Target, a lipocalin-like protein from Maribacter: MKISISILLLFFLTCQKDDVFYDTPIDETGIVGEWLLKETYISPGGETDWKDVAEGHMYLFRSDGSFQKTATATTPGQTGDYEINENELILYVNNDTAKDTLGFNANFNDVKTILTLSPTYPNMCIEGCYYRYKKQ

Starting nanobody, numbered sequentially along the chain: EVQLVESGGGLVQAGGSLRLFCAASGFTVSNKFIAWLRQAPGKRREWVALIIARDITSYADSVKDRFTISRDNAKNTVSLQMNSLKPEDTAIYFCARNLSVSSFLWGQGTQVTVSS

Predicted structure:
């Protein structure tokens, strides 16, 4: 049956067309949920060790594009909106005077239970600054 | 297969201008984090300009108001316009992207030499 070749070509074209022009939907990225800071890796220059965080803050990322960051004993909480595309996370943090923009490189493990962040904006971290979160 | 290639470097008089190009292959530059960094002889590598999603940009204080980073999605390039060049801007310039949180993709670099 020669119809199969024409059908395969059509499916190929439609799949490529759908993927070219749009960001991944937020629900498909794996970021929606609660993420507890568990470890940090802050290099002074060269290799160091991952350090456990006893009472880390938590991020809550919602499917509507809003986020919250919990307060700690030393740091106030935050609210705002976010975008994520592939491995780039951008936070638009509410404050009294304006929204502050924070950018991160974001990587998930394969099963989307570990999220690692590294700052990219407004300042890039060259030496190695990694924040590891576990999904709750 | 993923690659960045810098070009446009050269010798220029102080006060002059130069435009660097970063050509990407194996990925699209659209809405990606791309950085320009530089390394002068005997100094550590430092970032000079950053661009992230929505073409939001940041600059190191030493180059602010003189350098402009921009993106051309049709050509799949990121460029660095450098104006009012100073001898202190002499360095090898690199463009870079994270492959992962701990891994960078770098180009070979392009030499910029600013004579007095």
């Amino acid at each position: 049956m020669k119809i199969s070749i024409s059908i395969l070509l059509l499916f190929f074209l439609t799949c490529q067309k759908d993927d070219v022009f749009y960001d991944t939907p937020i629900d498909e990225t794996g970021i929606v949920g609660e993420w507890l800071l568990k470890e940090t890796y802050i290099s002074p220059g060269g290799e160091t060790d991952w350090k456990d965080v006893a009472e880390g803050h938590m991020y809550l990322f919602r499917s509507d594009g809003s986020f919250q960051k919990t307060a700690t004993a030393t740091t106030p909480g935050q609210t705002g909106d976010y975008e994520i595309n592939e491995n780039e996370l951008i936070l638009y943090v509410n404050n009294d005077t304006a929204k502050d923009t924070l950018g991160f490189n974001a990587n998930f493990n394969d099963v989307k239970t570990i999220l690692t962040l590294s700052p990219t904006y407004p300042n890039m971290c060259i030496e190695g600054c990694y924040y590891r979160y576990k999904k709750q | 297969e993923v690659q960045l290639v810098e070009s446009g470097g050269g010798l220029v008089q102080a006060g002059g201008s130069l435009r660097l190009f970063c050509a990407a292959s194996g990925f699209t530059v659209s809405n990606k984090f791309i950085a320009w960094l530089r390394q002068a002889p005997g100094k550590r590598r430092e970032w000079v300009a950053l661009i992230i999603a929505r073409d939001i940009t940041s600059y190191a204080d030493s180059v602010k108001d003189r350098f402009t980073i921009s993106r051309d999605n049709a050509k799949n390039t990121v460029s660095l316009q450098m104006n009012s060049l100073k001898p202190e801007d002499t360095a090898i310039y690199f463009c870079a992207r994270n492959l992962s949180v701990s891994s960078f993709l770098w180009g070979q670099g392009t030499q910029v030499t600013v004579s007095s």

All structures and binding changes here are computed predictions, and none has been checked by measurement.

## Design 1: K32I

The K32I variant is predicted to bind no differently from the starting nanobody, which remains the reference. In CDR1, Lys32 only grazes the target's Glu86 and Glu88, so there seems little to lose at this stage. Isoleucine still brushes Glu88, although the binder's neighboring Phe33 loses its backbone hydrogen bond to that residue.

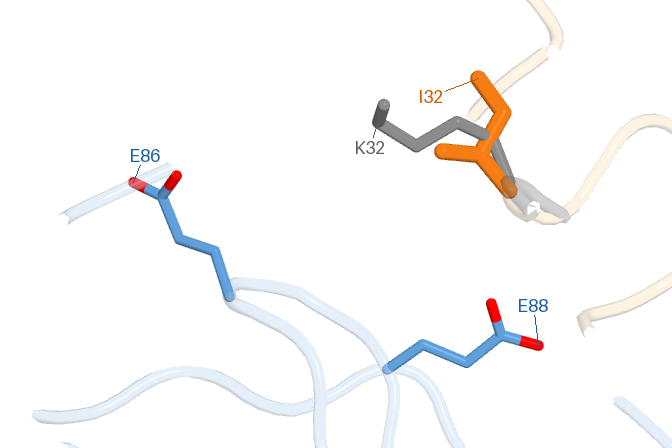
K32I near target Glu86 and Glu88, with the old side chain gray, the new one orange and target residues blue. Dashes in these pictures mark polar contacts in a single prediction; the discussion ignores those that don't recur across predictions.

## Design 2: S100G

The thing to know about S100G is that it strengthens the predicted interaction, so it becomes the reference. This CDR3 position gives up a backbone hydrogen bond to target Asn105, leaving glycine in light contact with Asn105 and Asn107. The binder's Ser102 gains a backbone hydrogen bond to target Tyr130, while its Arg97 and Val101 lose contacts. That trade doesn't obviously explain the gain, but glycine may let the loop settle more comfortably.

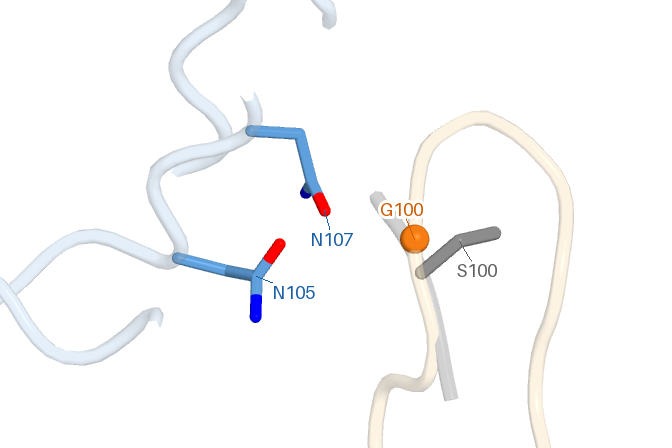
S100G beside target Asn105 and Asn107.

## Design 3: S58N

Predicted binding by the S58N variant surpasses that of the reference, and the mutation is carried forward alongside S100G. Like serine, asparagine at this CDR2 position lies against target Tyr121 and hydrogen bonds to the backbone of Pro122, though it no longer packs with the proline. The longer amide may make that bond with better geometry, but the contacts alone don't show why it helps.

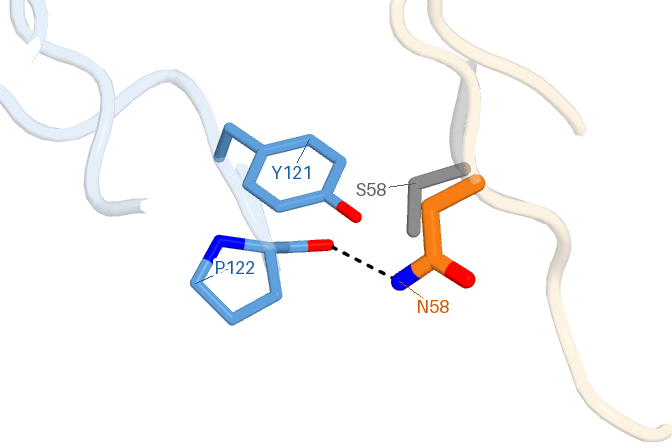
S58N with target Tyr121 and Pro122.

## Design 4: F33Y

For the F33Y variant, the modelled interface binds far worse. Phe33 in CDR1 rests against target Thr120 and Met124 and makes a backbone hydrogen bond to Glu88. With tyrosine, no reliable binding arrangement emerges. The added hydroxyl may be too bulky or too polar for a closely fitted spot.

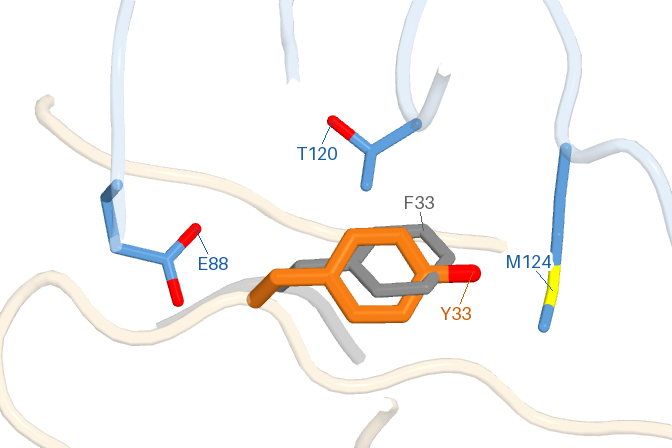
F33Y with target Glu88, Thr120 and Met124.

## Design 5: N98L

N98L greatly weakens the predicted interaction. Leucine keeps this CDR3 position against target Asn105 and adds a backbone hydrogen bond to it, and the binder's Arg97 gains a salt bridge to Glu88. However, the binder's Lys32 loses the salt bridge it now makes with Glu86, while its Trp47 and Leu50 lose contact with target Met124 and Asn123, respectively. The replacement seems to shift how the whole nanobody sits.

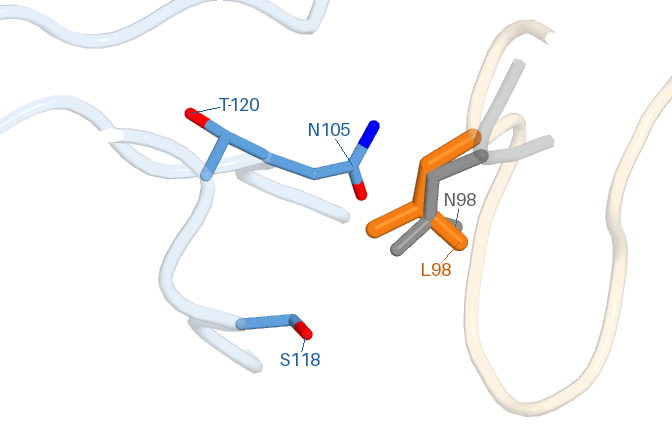
N98L with target Asn105, Ser118 and Thr120.

## Design 6: R54D

Computed binding by the R54D variant trails the reference by a wide margin. Arg54 in CDR2 lies against target Glu83 and forms a salt bridge with it, whereas the aspartate variant has no dependable placement. Charge reversal is the likely cause, since it would put a short acidic side chain opposite another acid.

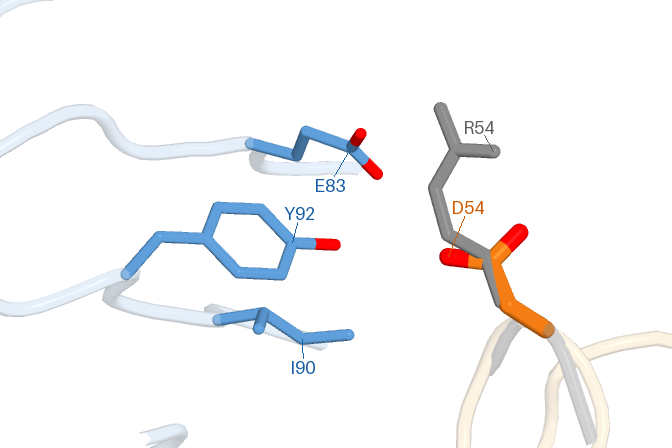
R54D, overlaid on the earlier design's pose, with target Glu83, Ile90 and Tyr92.

## Design 7: L99S

The L99S variant is expected to bind about as well as the reference, which stays unchanged. Leu99 in CDR3 only skims target Asn107, and serine is similarly peripheral near Asn87, Asn105 and Asn107. Contacts shift elsewhere with no apparent net effect, suggesting that this side chain contributes little.

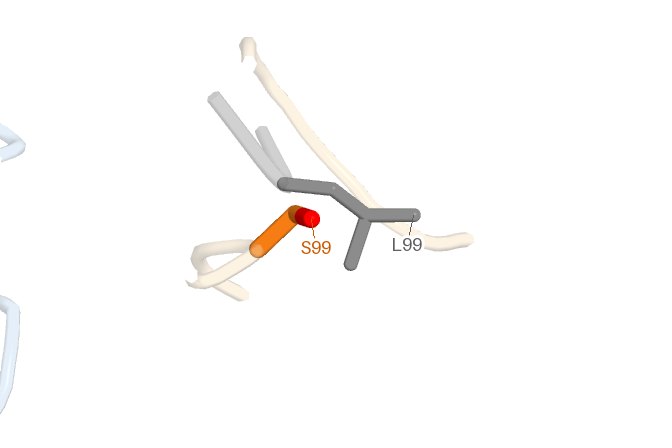
L99S, with no target residue close enough to draw.

## Design 8: N31F

The thing to know about N31F is that it weakens the predicted interaction. Asn31 in CDR1 hardly reaches target Glu88, while phenylalanine finds a partner in target Phe21. The binder's Lys32 and Phe33 also gain packing around Glu88, but its Phe33, Trp47 and Leu50 lose contact with target Met124, Ile126 and Asn123, respectively. The new aromatic contact may draw the binder away from a more valuable patch.

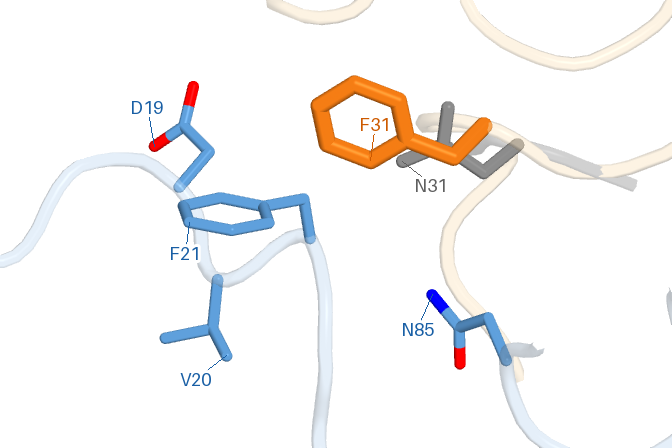
N31F with target Asp19, Val20, Phe21 and Asn85.

## Design 9: L50N

Predicted binding by the L50N variant falls far below that of the reference. Leu50 in CDR2 nestles against target Asn123 and Met124, and with asparagine the complex cannot be modelled with confidence. An amide is about leucine's size, but probably pays for shedding water next to the methionine without supplying the same hydrophobic contact.

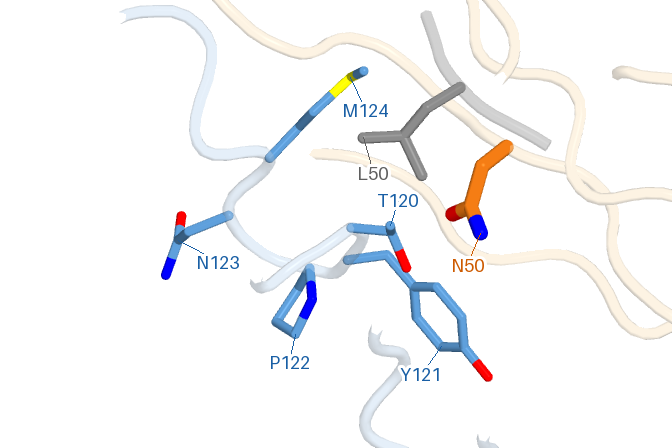
L50N beside the target loop from Thr120 to Met124.

## Design 10: L99I

For the L99I variant, the modelled interface binds no differently, and leucine stays. Its faint contact with target Asn107 disappears with isoleucine. The binder's Gly100 gains a backbone hydrogen bond to Asn107 and its Ile52 reaches target Thr120, without a clear benefit. As with serine, position 99 looks tolerant.

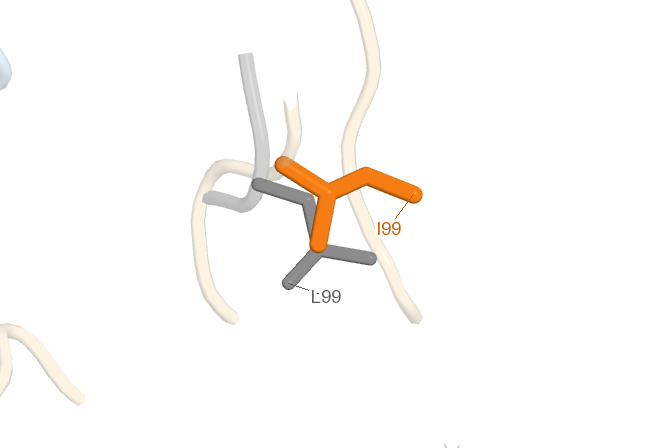
L99I, with no target residue near enough to show.

## Design 11: K32N

K32N sharply weakens the predicted interaction. The salt bridge from Lys32 to target Glu86 becomes a hydrogen bond from the shorter, neutral asparagine. Despite new contacts elsewhere, the binder's Trp47 loses target Asn123 and Met124, and its Leu50 loses Asn123. K32I may have been tolerated because the starting nanobody lacks this salt bridge, although the two replacements also differ in chemistry.

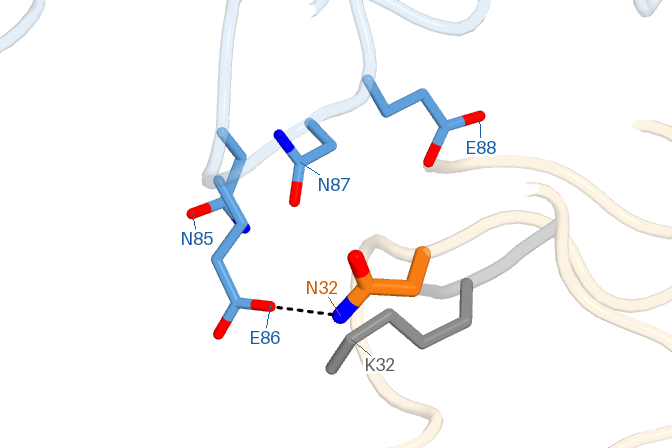
K32N with target Asn85, Glu86, Asn87 and Glu88.

## Design 12: S102M

Computed binding by the S102M variant surpasses that of the reference, so it joins S100G and S58N. Ser102 in CDR3 offers a backbone hydrogen bond to target Tyr130. Methionine trades this for packing against the target's Tyr41, Trp50 and Tyr130. A long, flexible, sulfur-containing side chain suits aromatic rings, and probably covers surface that serine cannot reach.

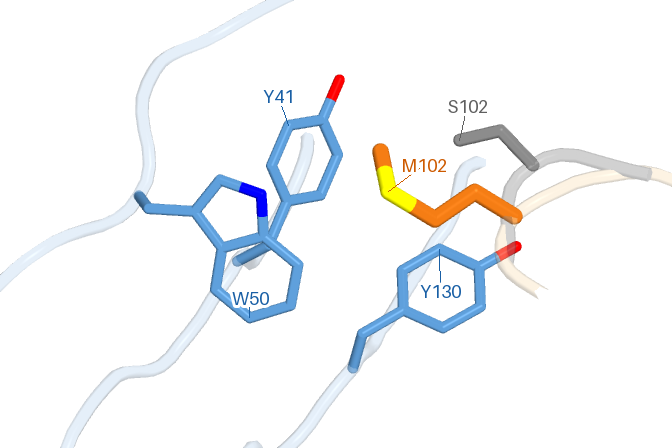
S102M with target Tyr41, Trp50 and Tyr130.

## Design 13: N98Q

For the N98Q variant, the predicted interface binds worse. Glutamine keeps the packing with target Asn105, adds a backbone hydrogen bond to it and hydrogen bonds to Ser118. Yet the binder's Lys32 again loses Glu86, its Trp47 loses Asn123, and its Phe33 moves from Met124 toward Glu88, Ile90 and Gly103. Together with N98L, this suggests that asparagine's compact, polar shape helps the rest of the interface stay seated.

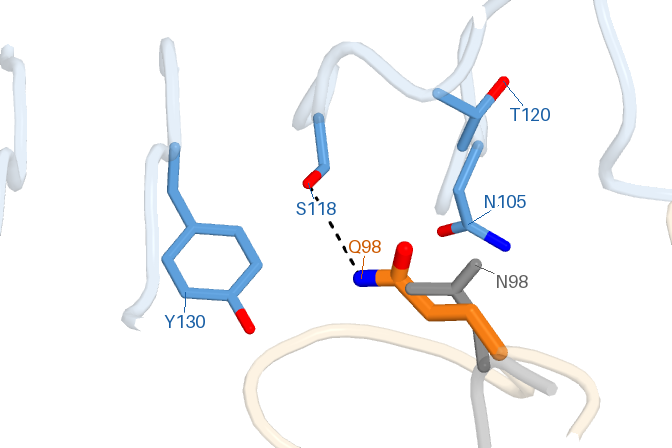
N98Q with target Asn105, Ser118, Thr120 and Tyr130.

## Design 14: F33M

The thing to know about F33M is that it greatly weakens the predicted interaction. Methionine preserves the backbone hydrogen bond to target Glu88 and the contacts with Thr120 and Met124. Even so, the binder's Trp47 loses target Asn123, and its Leu50 loses both Asn123 and Met124, with only apparent small gains elsewhere. Since tyrosine also fares badly, the site seems to need a flat, fully nonpolar ring.

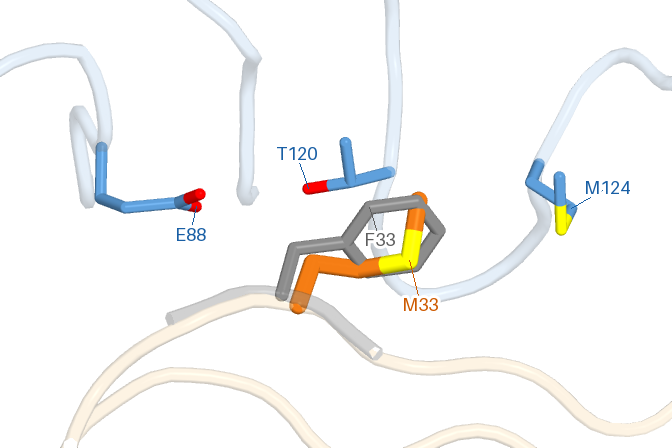
F33M with target Glu88, Thr120 and Met124.

## Design 15: S30F

Predicted binding by the S30F variant resembles that of the reference, so it is not kept. Ser30 in CDR1 only brushes target Asp19, and phenylalanine makes no lasting contact. The ring presumably has no surface within reach to cover.

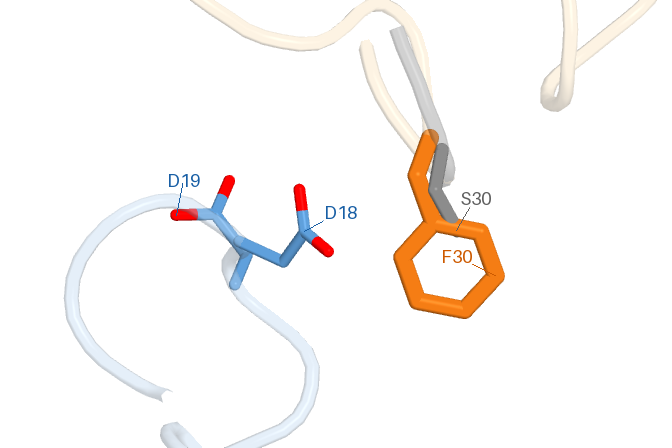
S30F near target Asp18 and Asp19.

## What this target wants

The best design combines S58N, S100G and S102M, and is predicted to bind far better than the starting nanobody: EVQLVESGGGLVQAGGSLRLFCAASGFTVSNKFIAWLRQAPGKRREWVALIIARDITNYADSVKDRFTISRDNAKNTVSLQMNSLKPEDTAIYFCARNLGVMSFLWGQGTQVTVSS

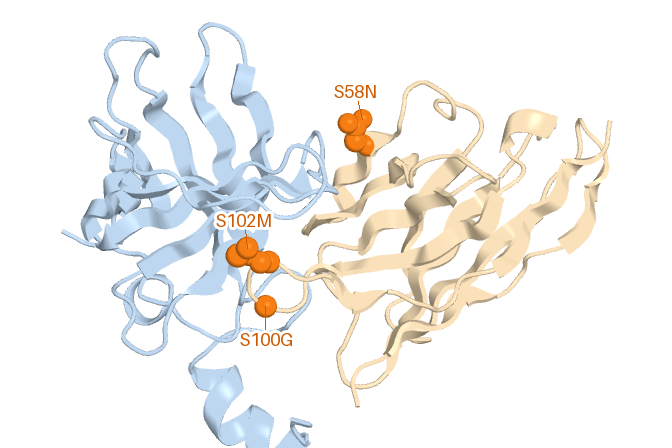
The final complex, with the target pale blue, the binder pale orange and the side chains that differ from the start as orange spheres.

The predictions favor a snug, nonpolar cover over the target's Thr120 to Ile126 stretch, especially Met124. The binder's Phe33 and Leu50 are sensitive parts of it, supported by Leu37, Trp47, Ile52, Ile56 and Phe104. Asn58 adds a polar group for the backbone of target Pro122.

Around that patch, they favor positive side chains facing the target's acids: Arg54 with Glu83 and Lys32 with Glu86. Framework Arg44 also pairs with Glu127, though it is untested. In CDR3, they favor compact Asn98 against target Asn105, flexible Gly100 near Asn107, and hydrophobic Met102 among the target's Tyr41, Trp50 and Tyr130. Binder positions 30 and 99 are indifferent to the replacements tried.

The models argue against replacing Phe33 or Asn98, making position 50 polar, or losing the charge pairs at 32 and 54. Above all, they disfavor new local contacts that come at the cost of the hold on target Asn123 and Met124.